Side-chain replacements in a minibinder against a Caulobacter copper-binding protein

The target was a copper-binding protein from an unclassified Caulobacter.

Target sequence: MRAPLPFAALAAFLALSPPAVSAQAQGGEWSSAQTIEIQLSNYKFEPNTITMRRGQPYRLHLVSTGDHSFSSPKFFAAAQIAPQDAAMVTGGKIEVDKGAPRDVLLIPQQVGTYEFHCTHFMHAPMGMSGHITVQ

Starting binder: SMTYGELLARDLLRFRDAAQRGDLETARRQYRLHRRHYAEALRARAAGREPEYAMSPRDFKDARDHAEFMRDYLRRQ

Predicted complex (target, then binder):
């Protein structure tokens, strides 16, 4: 019964390109990214409630009128981040300085609700927080 | 005992809570306490007494900005 071995030769096709790596290496998935803009100010995110769909590409566009951060370690750990943007996400956090917008391309990989907040002194207790629902 | 960082945090939250309920007398008192504690934190820093204030250089900037926020809020009342 040697006919199944031609299908096993398709296994070499699977060994060449892990799905997640192929997705990151192809520019096409990023070209369909939906932009989500978040405004950072003293002391809030607008919007502070965000919905995403698992497996869909997004461009997270962060714009700030002060020096703030966007911290969501569990969300970023549960997302595929475009390689060109990975360095911007340090310790699950993006620093967003006044007048210096940030863009991060990502694909959420896990359904869930993920909190985000500013890490600057007292900003989160003052209400600078929100959540992302991935569904 | 509380560090100056902890006192500044408490002053700010008590200001917010008082302002949200319209208690401007309490809000002004918390603003004055915050100014006092900030001045004390600066003195502790100048003396090298880091455990007393427990604040980074960025925390000092943020605390000054909080004082400006409280002042500007009270001016609009």
């Amino acid at each position: 019964m040697r006919a199944p071995l031609p299908f096993a030769a398709l296994a070499a096709f699977l060994a060449l390109s892990p799905p997640a790596v192929s997705a990151q290496a192809q520019g096409g998935e990023w070209s369909s990214a939906q932009t989500i803009e978040i405004q950072l100010s003293n002391y809030k995110f607008e919007p502070n409630t965000i919905t995403m769909r698992r497996g869909q590409p997004y461009r997270l566009h962060l714009v700030s009128t002060g020096d703030h951060s966007f911290s969501s370690p569990k969300f970023f750990a549960a997302a595929q981040i475009a390689p060109q943007d990975a360095a911007m996400v340090t310790g699950g956090k993006i620093e967003v300085d006044k007048g210096a917008p940030r863009d991060v391309l990502l694909i959420p990989q896990q359904v869930g609700t993920y909190e985000f907040h500013c890490t600057h002194f007292m900003h989160a207790p003052m209400g600078m927080s929100g959540h992302i629902t991935v569904q | 005992s509380m560090t100056y960082g902890e006192l500044l945090a408490r002053d700010l939250l008590r200001f917010r809570d008082a302002a949200q309920r319209g208690d401007l007398e309490t809000a002004r008192r918390q603003y004055r306490l915050h100014r006092r504690h900030y001045a004390e934190a600066l003195r502790a820093r100048a003396a090298g007494r880091e455990p007393e204030y427990a604040m980074s250089p960025r925390d000092f900037k943020d605390a000054r900005d909080h004082a400006e926020f409280m002042r500007d809020y009270l001016r609009r009342q």

All structures and outcomes described here were computed rather than measured, with each design judged at its predicted interface.

1. The first variant made two replacements in the starting binder, which served as the template (the best design so far): L to F at position 12 and D to L at position 62. L12, in helix 1, had rested against target M122 and M126. D62, in helix 3, had touched target F121 and hydrogen-bonded to its backbone. Grafting the pair onto the template greatly loosened its predicted grip, and no reliable binding mode emerged. Leucine cannot form that hydrogen bond, and phenylalanine may have crowded the methionines, but the two effects could not be separated.

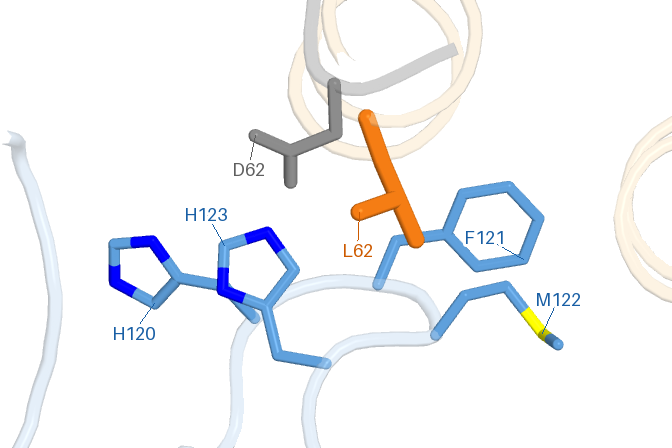
D to L at position 62, laid onto the template's pose near target H120, F121, M122 and H123, with the old side chain gray, the new one orange and target residues blue. Throughout, dashed lines are the polar contacts of just the one model drawn; the text goes by what most predictions agree on, which may be fewer bonds.

2. D to L at position 59 replaced a helix 3 residue that lay against target F121. Carrying it, the binder was predicted to interact far more weakly than the template and could not be placed with confidence. Leucine might seem a natural partner for an aromatic ring, and the contacts did not explain the loss. The short, polar aspartate may have helped stabilize the beginning of its helix.

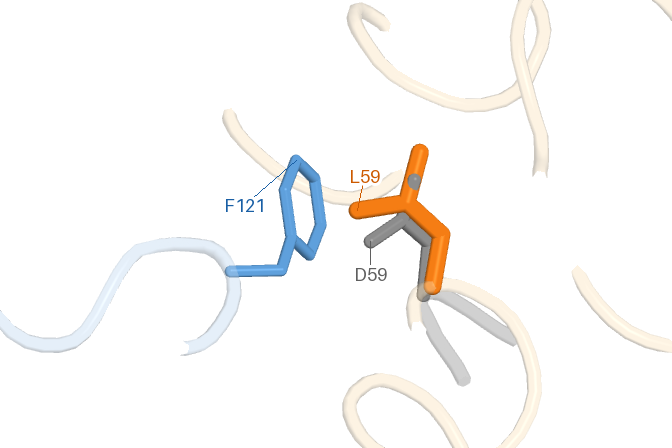
D to L at position 59, beside target F121.

3. Four replacements came together: A to L at position 9, L to I at 12, R to K at 58 and H to L at 66. Binder A9 had touched target M122, L12 had met M122 and M126, and R58 had formed a salt bridge with target E95. Binder H66 had contacted target Y43, F121 and M122 and hydrogen-bonded to the F121 backbone. Against the target, this form performed far worse than the template in the prediction, leaving its position uncertain. Added bulk at 9 and the loss of a hydrogen-bonding group at 66 were both plausible causes.

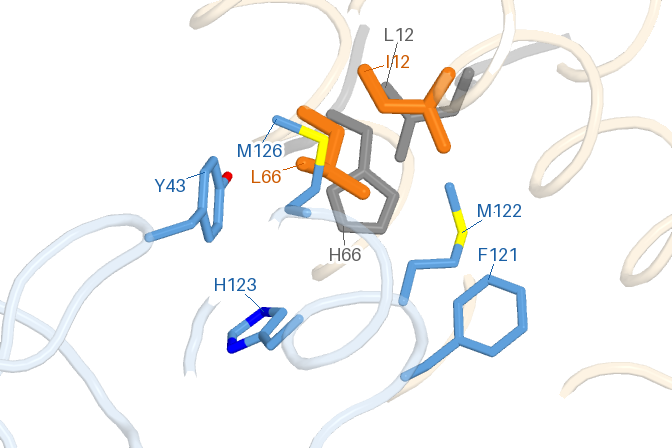
H to L at position 66 and L to I at 12, with target Y43, F121, M122, H123 and M126.

4. L to F at position 12 was paired with F to M at position 69. L12 had contacted target M122 and M126, while F69, in helix 3, had leaned on target Y43. The variant was expected to bind far less tightly than the template, and no dependable complex was obtained. Either an oversized side chain at 12 or the lost aromatic pairing at 69 could have been responsible.

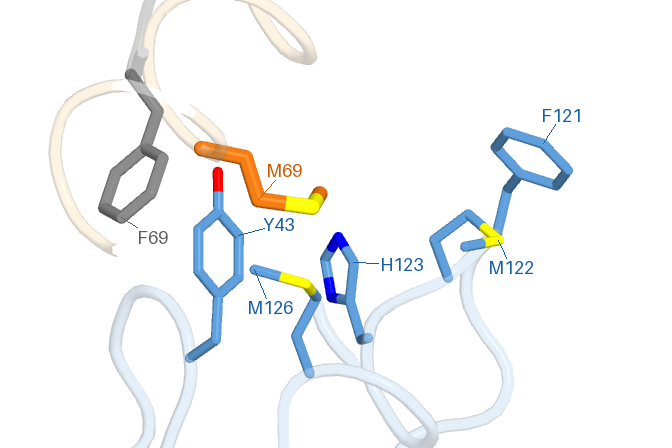
F to M at position 69, with target Y43, F121, M122, H123 and M126.

5. Helix 1 received E to Q at position 6 and R to I at position 16. E6 had no regular partner on the target, whereas R16 had hydrogen-bonded to the backbone of target P125 and lain against M126. Grafting these onto the template improved its predicted grip, and the variant became the new template. Q6 made no lasting contact and I16 only grazed target M126, but binder A9 now reached target F121. A small shift of the helix may have offset the lost hydrogen bond, though neither replacement could be credited alone.

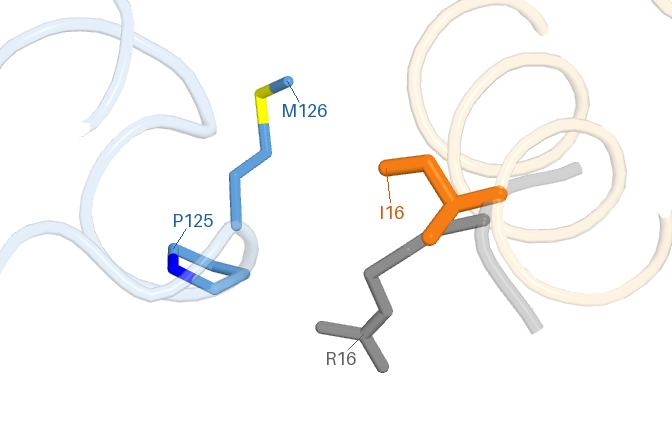
R to I at position 16, beside target P125 and M126.

6. G to R at position 5 changed a helix 1 residue that had only brushed target F121. Carrying it, the binder formed a stronger predicted interaction than the template, and the replacement was kept. R5 settled against the F121 ring. Its long side chain probably covered surface that glycine had left open, and arginine also favors a helix more than glycine does.

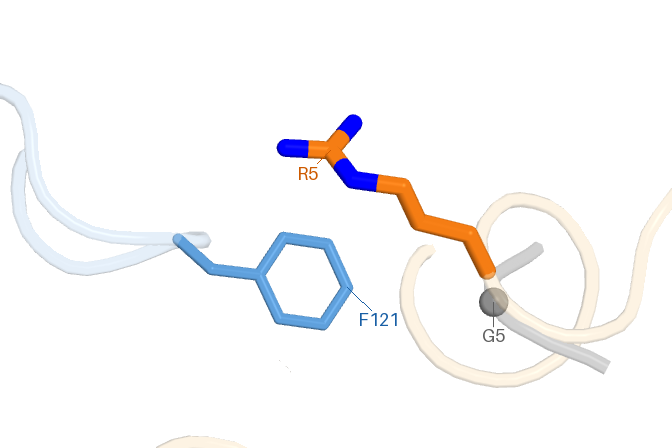
G to R at position 5, beside target F121.

7. F to I at position 69 altered a residue that now touched both target Y43 and M126. This form performed worse than the template in the prediction. I69 kept the contact with Y43 but lost M126, suggesting that a short, branched side chain covered this surface less well than a ring.

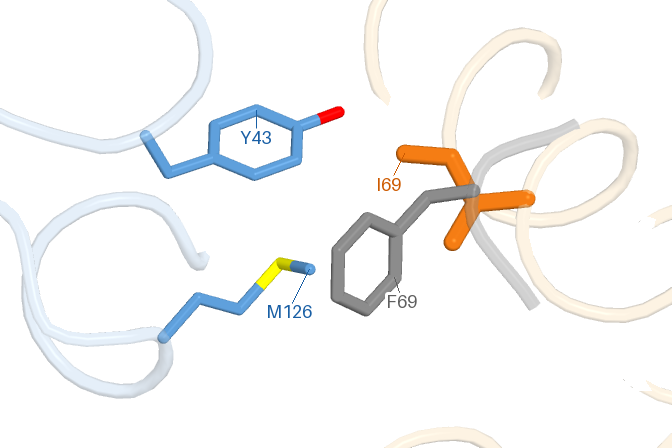
F to I at position 69, with target Y43 and M126.

8. This variant combined R to L at position 5, L to F at 12, I to L at 16 and D to S at 65. Binder R5 had contacted target F121, L12 had met M122 and M126, I16 had touched M126, and D65 had grazed Y43. The variant was expected to bind far less tightly than the template, with no trustworthy placement. Every variant containing F12 had now fared this way, which cast suspicion on it, although it was never tested alone.

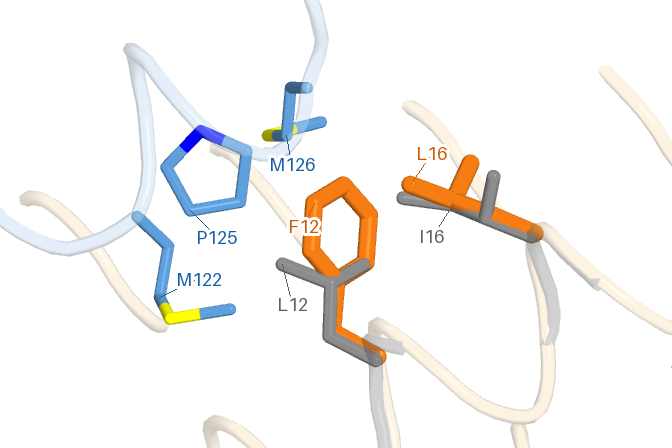
L to F at position 12 and I to L at 16, laid onto the template's pose near target M122, P125 and M126.

9. D to E at position 59 accompanied H to N at position 66. D59 had touched target F121, and H66 had contacted target Y43, F121, M122 and M126 while hydrogen-bonding to the F121 backbone. Grafting the pair onto the template loosened its predicted grip. N66 kept the backbone bond and added hydrogen bonds to target Y43 and H123, but gave up the histidine's packing. E59 made no lasting contact, and binder A9 and F69 lost touch with target F121 and M126, respectively. The new polar contacts apparently did not repay these losses.

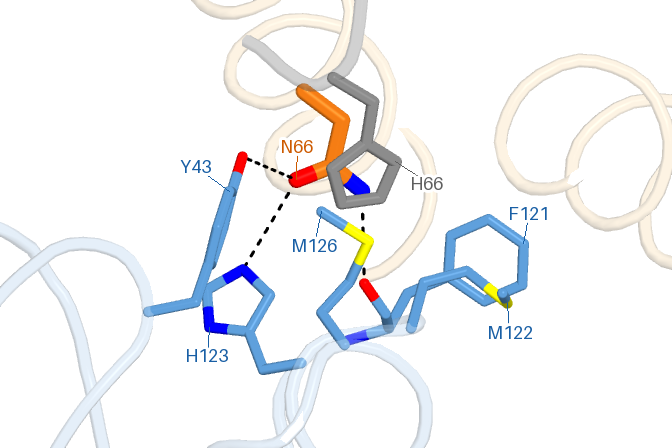
H to N at position 66, among target Y43, F121, M122, H123 and M126.

10. H to N at position 66 was next combined with R to A at position 76. H66 had the same broad contacts as before, and R76, at the end of helix 3, had no regular target partner. Carrying both, the binder formed a weaker predicted interaction than the template. N66 again traded packing for hydrogen bonds to target Y43 and H123. Binder D62 took over from R58 in contacting target H120, and A63 replaced D59 against target F121, suggesting a slight repositioning of helix 3 that did not pay off here.

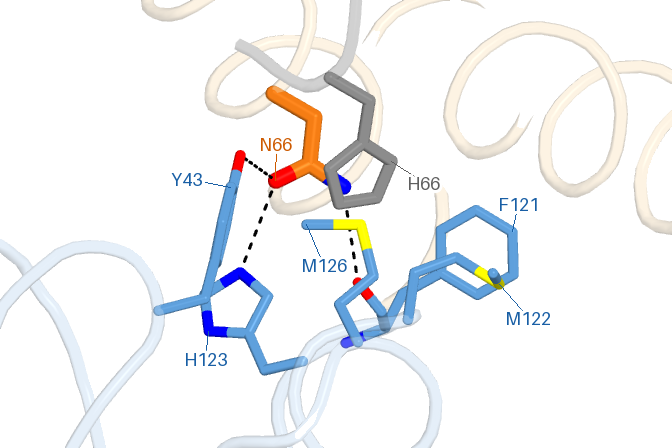
H to N at position 66, with target Y43, F121, M122, H123 and M126 around it.

11. The replacements were Q to F at position 30, D to E at 59, R to E at 64 and D to E at 65. Binder D59 had touched target F121 and D65 had skimmed Y43, while Q30, in helix 2, and R64 had no lasting target contacts. This form performed far worse than the template in the prediction, and no convincing complex formed. The cause was unresolved, but all three variants lacking D59 had now lost ground.

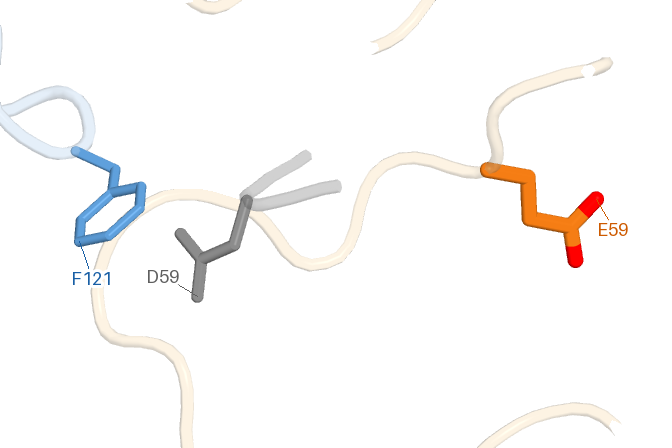
D to E at position 59, laid onto the template's pose beside target F121.

12. P to D at position 57 changed a residue at the start of helix 3 with no regular target contact. The variant was expected to bind about as well as the template, which was retained. D57 likewise stayed clear of the target, probably explaining the indifference.

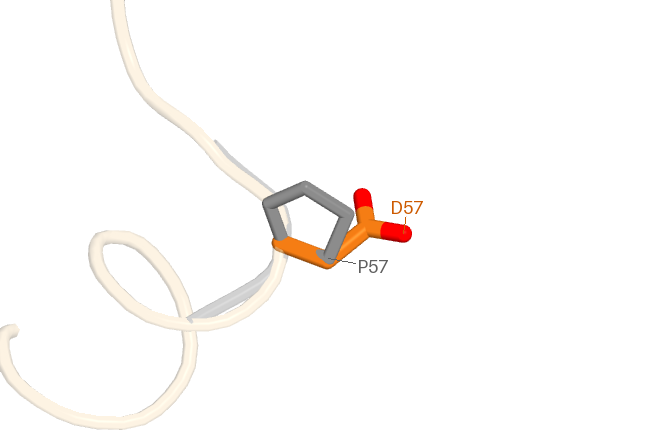
P to D at position 57, with no target residue near enough to be drawn.

13. A to V at position 9 enlarged a side chain that lay against target F121 and M122. Grafting it onto the template greatly loosened the predicted grip, and the binder could no longer be positioned reliably. Helix 1 probably approached too closely here to admit anything much larger than alanine, a reading consistent with the leucine in variant 3.

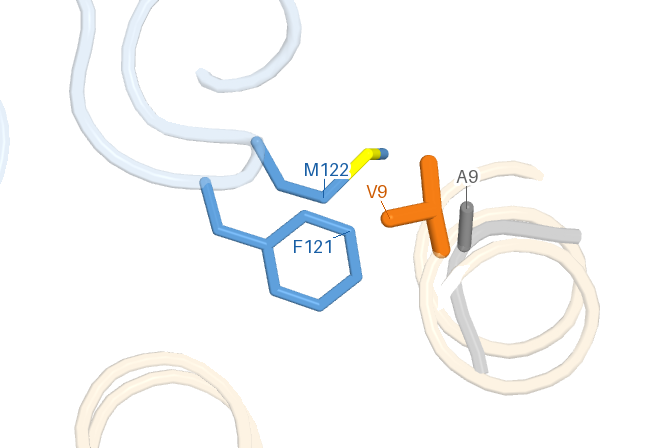
A to V at position 9, laid onto the template's pose near target F121 and M122.

14. This variant brought together I to R at position 16, R to E at 43, H to N at 66 and Y to W at 73. Binder I16 had touched target M126, and H66 had contacted target Y43, F121, M122 and M126, with its bond to the F121 backbone. Binder R43 and Y73 had no regular target partners. Carrying all four, the binder formed a stronger predicted interaction than the template and took its place. R16 recovered its hydrogen bond to the target P125 backbone. N66 hydrogen-bonded to target Y43, H123 and the F121 backbone, and this time also packed against Y43. Binder L8 reached target F121 and D62 exchanged a hydrogen bond to target H123 for one to H120, while D59 left F121. E43 and W73 made no lasting contact. Since N66 had appeared in two weaker variants, any benefit from it probably depended on its companions.

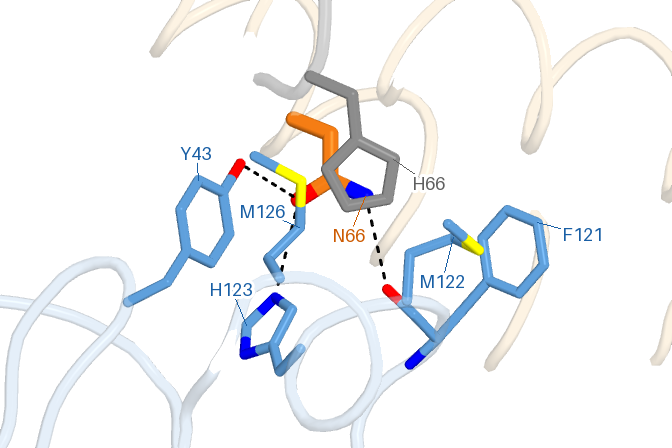
H to N at position 66, shown against target Y43, F121, M122, H123 and M126.

15. R to Q at position 58 was paired with N to H at position 66. R58 had formed a salt bridge with target E95 and touched H120, while N66 had hydrogen-bonded to target Y43, H123 and the F121 backbone. This form performed worse than the template in the prediction. Q58 kept only the H120 contact. H66 reached target M122 but lost the bond to H123, and binder L8 and A63 parted from target F121. The missing salt bridge and hydrogen bond were both likely contributors.

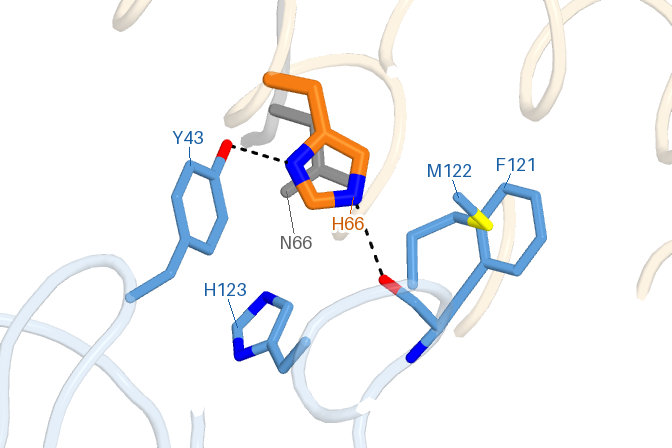
N to H at position 66, with target Y43, F121, M122 and H123.

16. K to H at position 61 replaced a helix 3 residue that formed a salt bridge with target D67. The variant was expected to bind about as well as the template and was not carried forward. H61 hydrogen-bonded to D67, so a polar partner seemed to serve as well as a fully charged one.

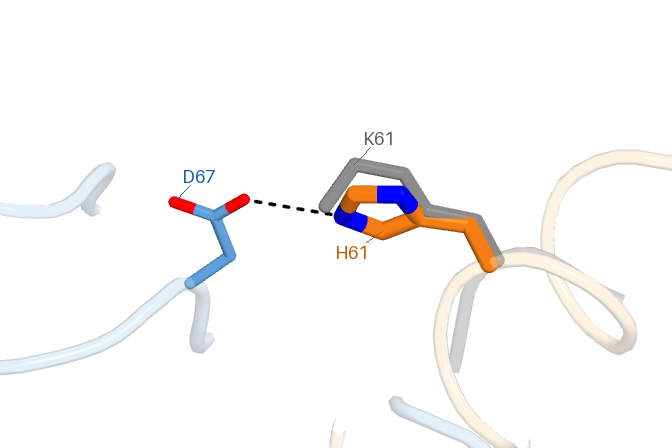
K to H at position 61, beside target D67.

17. L to F at position 8 came with F to W at position 69. L8 had rested on target F121, and F69 on target N42 and Y43. Grafting the pair onto the template left its predicted grip essentially unchanged, and the template stood. F8 still met F121, and W69 added target M126 to the earlier contacts. Both sites apparently had room for larger rings, with no net gain.

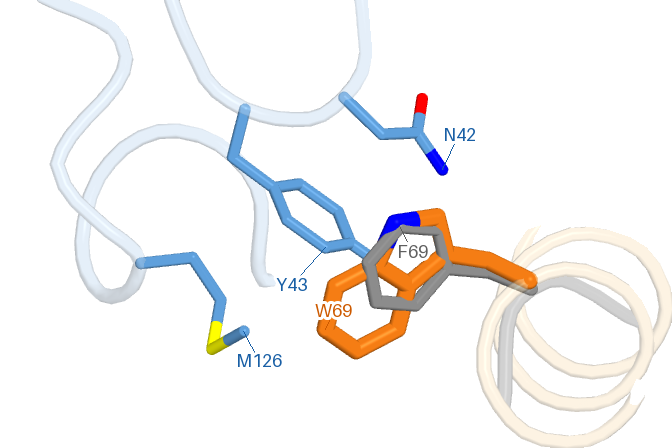
F to W at position 69, with target N42, Y43 and M126.

The best design was variant 14, whose interface was modelled with confidence and which was predicted to bind far better than the starting binder. It differed from the start by G to R at position 5, E to Q at 6, R to E at 43, H to N at 66 and Y to W at 73.

Final binder: SMTYRQLLARDLLRFRDAAQRGDLETARRQYRLHRRHYAEALEARAAGREPEYAMSPRDFKDARDNAEFMRDWLRRQ

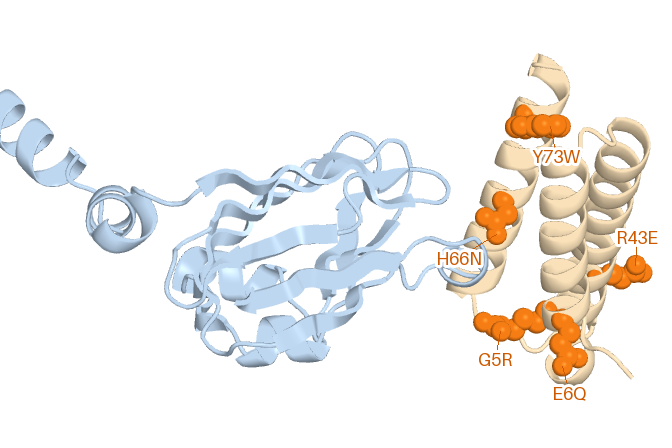
The whole final complex, with the target pale blue, the binder pale orange and the side chains that differ from the start as orange spheres.

The predictions favored a binder that enclosed target F121 and M122 between helices 1 and 3. On helix 1, this meant a long side chain such as arginine at position 5, leucine or possibly phenylalanine at 8, a small alanine at 9, and leucines at 12 and 13 against the target's methionine surface. Arginine at 16 reached the target P125 backbone, although it was not indispensable.

On helix 3, the favored pattern was largely polar: arginine at 58 for target E95, lysine or histidine at 61 for target D67, and aspartate at 62 with asparagine or histidine at 66 for the target F121 backbone. Which of those two served better at 66 appeared to depend on the rest of the binder. An aromatic ring at 69 suited target Y43. The clearest replacements to avoid, each tested alone, were valine at 9, leucine at 59 and isoleucine at 69. Replacing L12, or putting leucine at 62 or 66, also accompanied large predicted losses, though only in combination with other changes.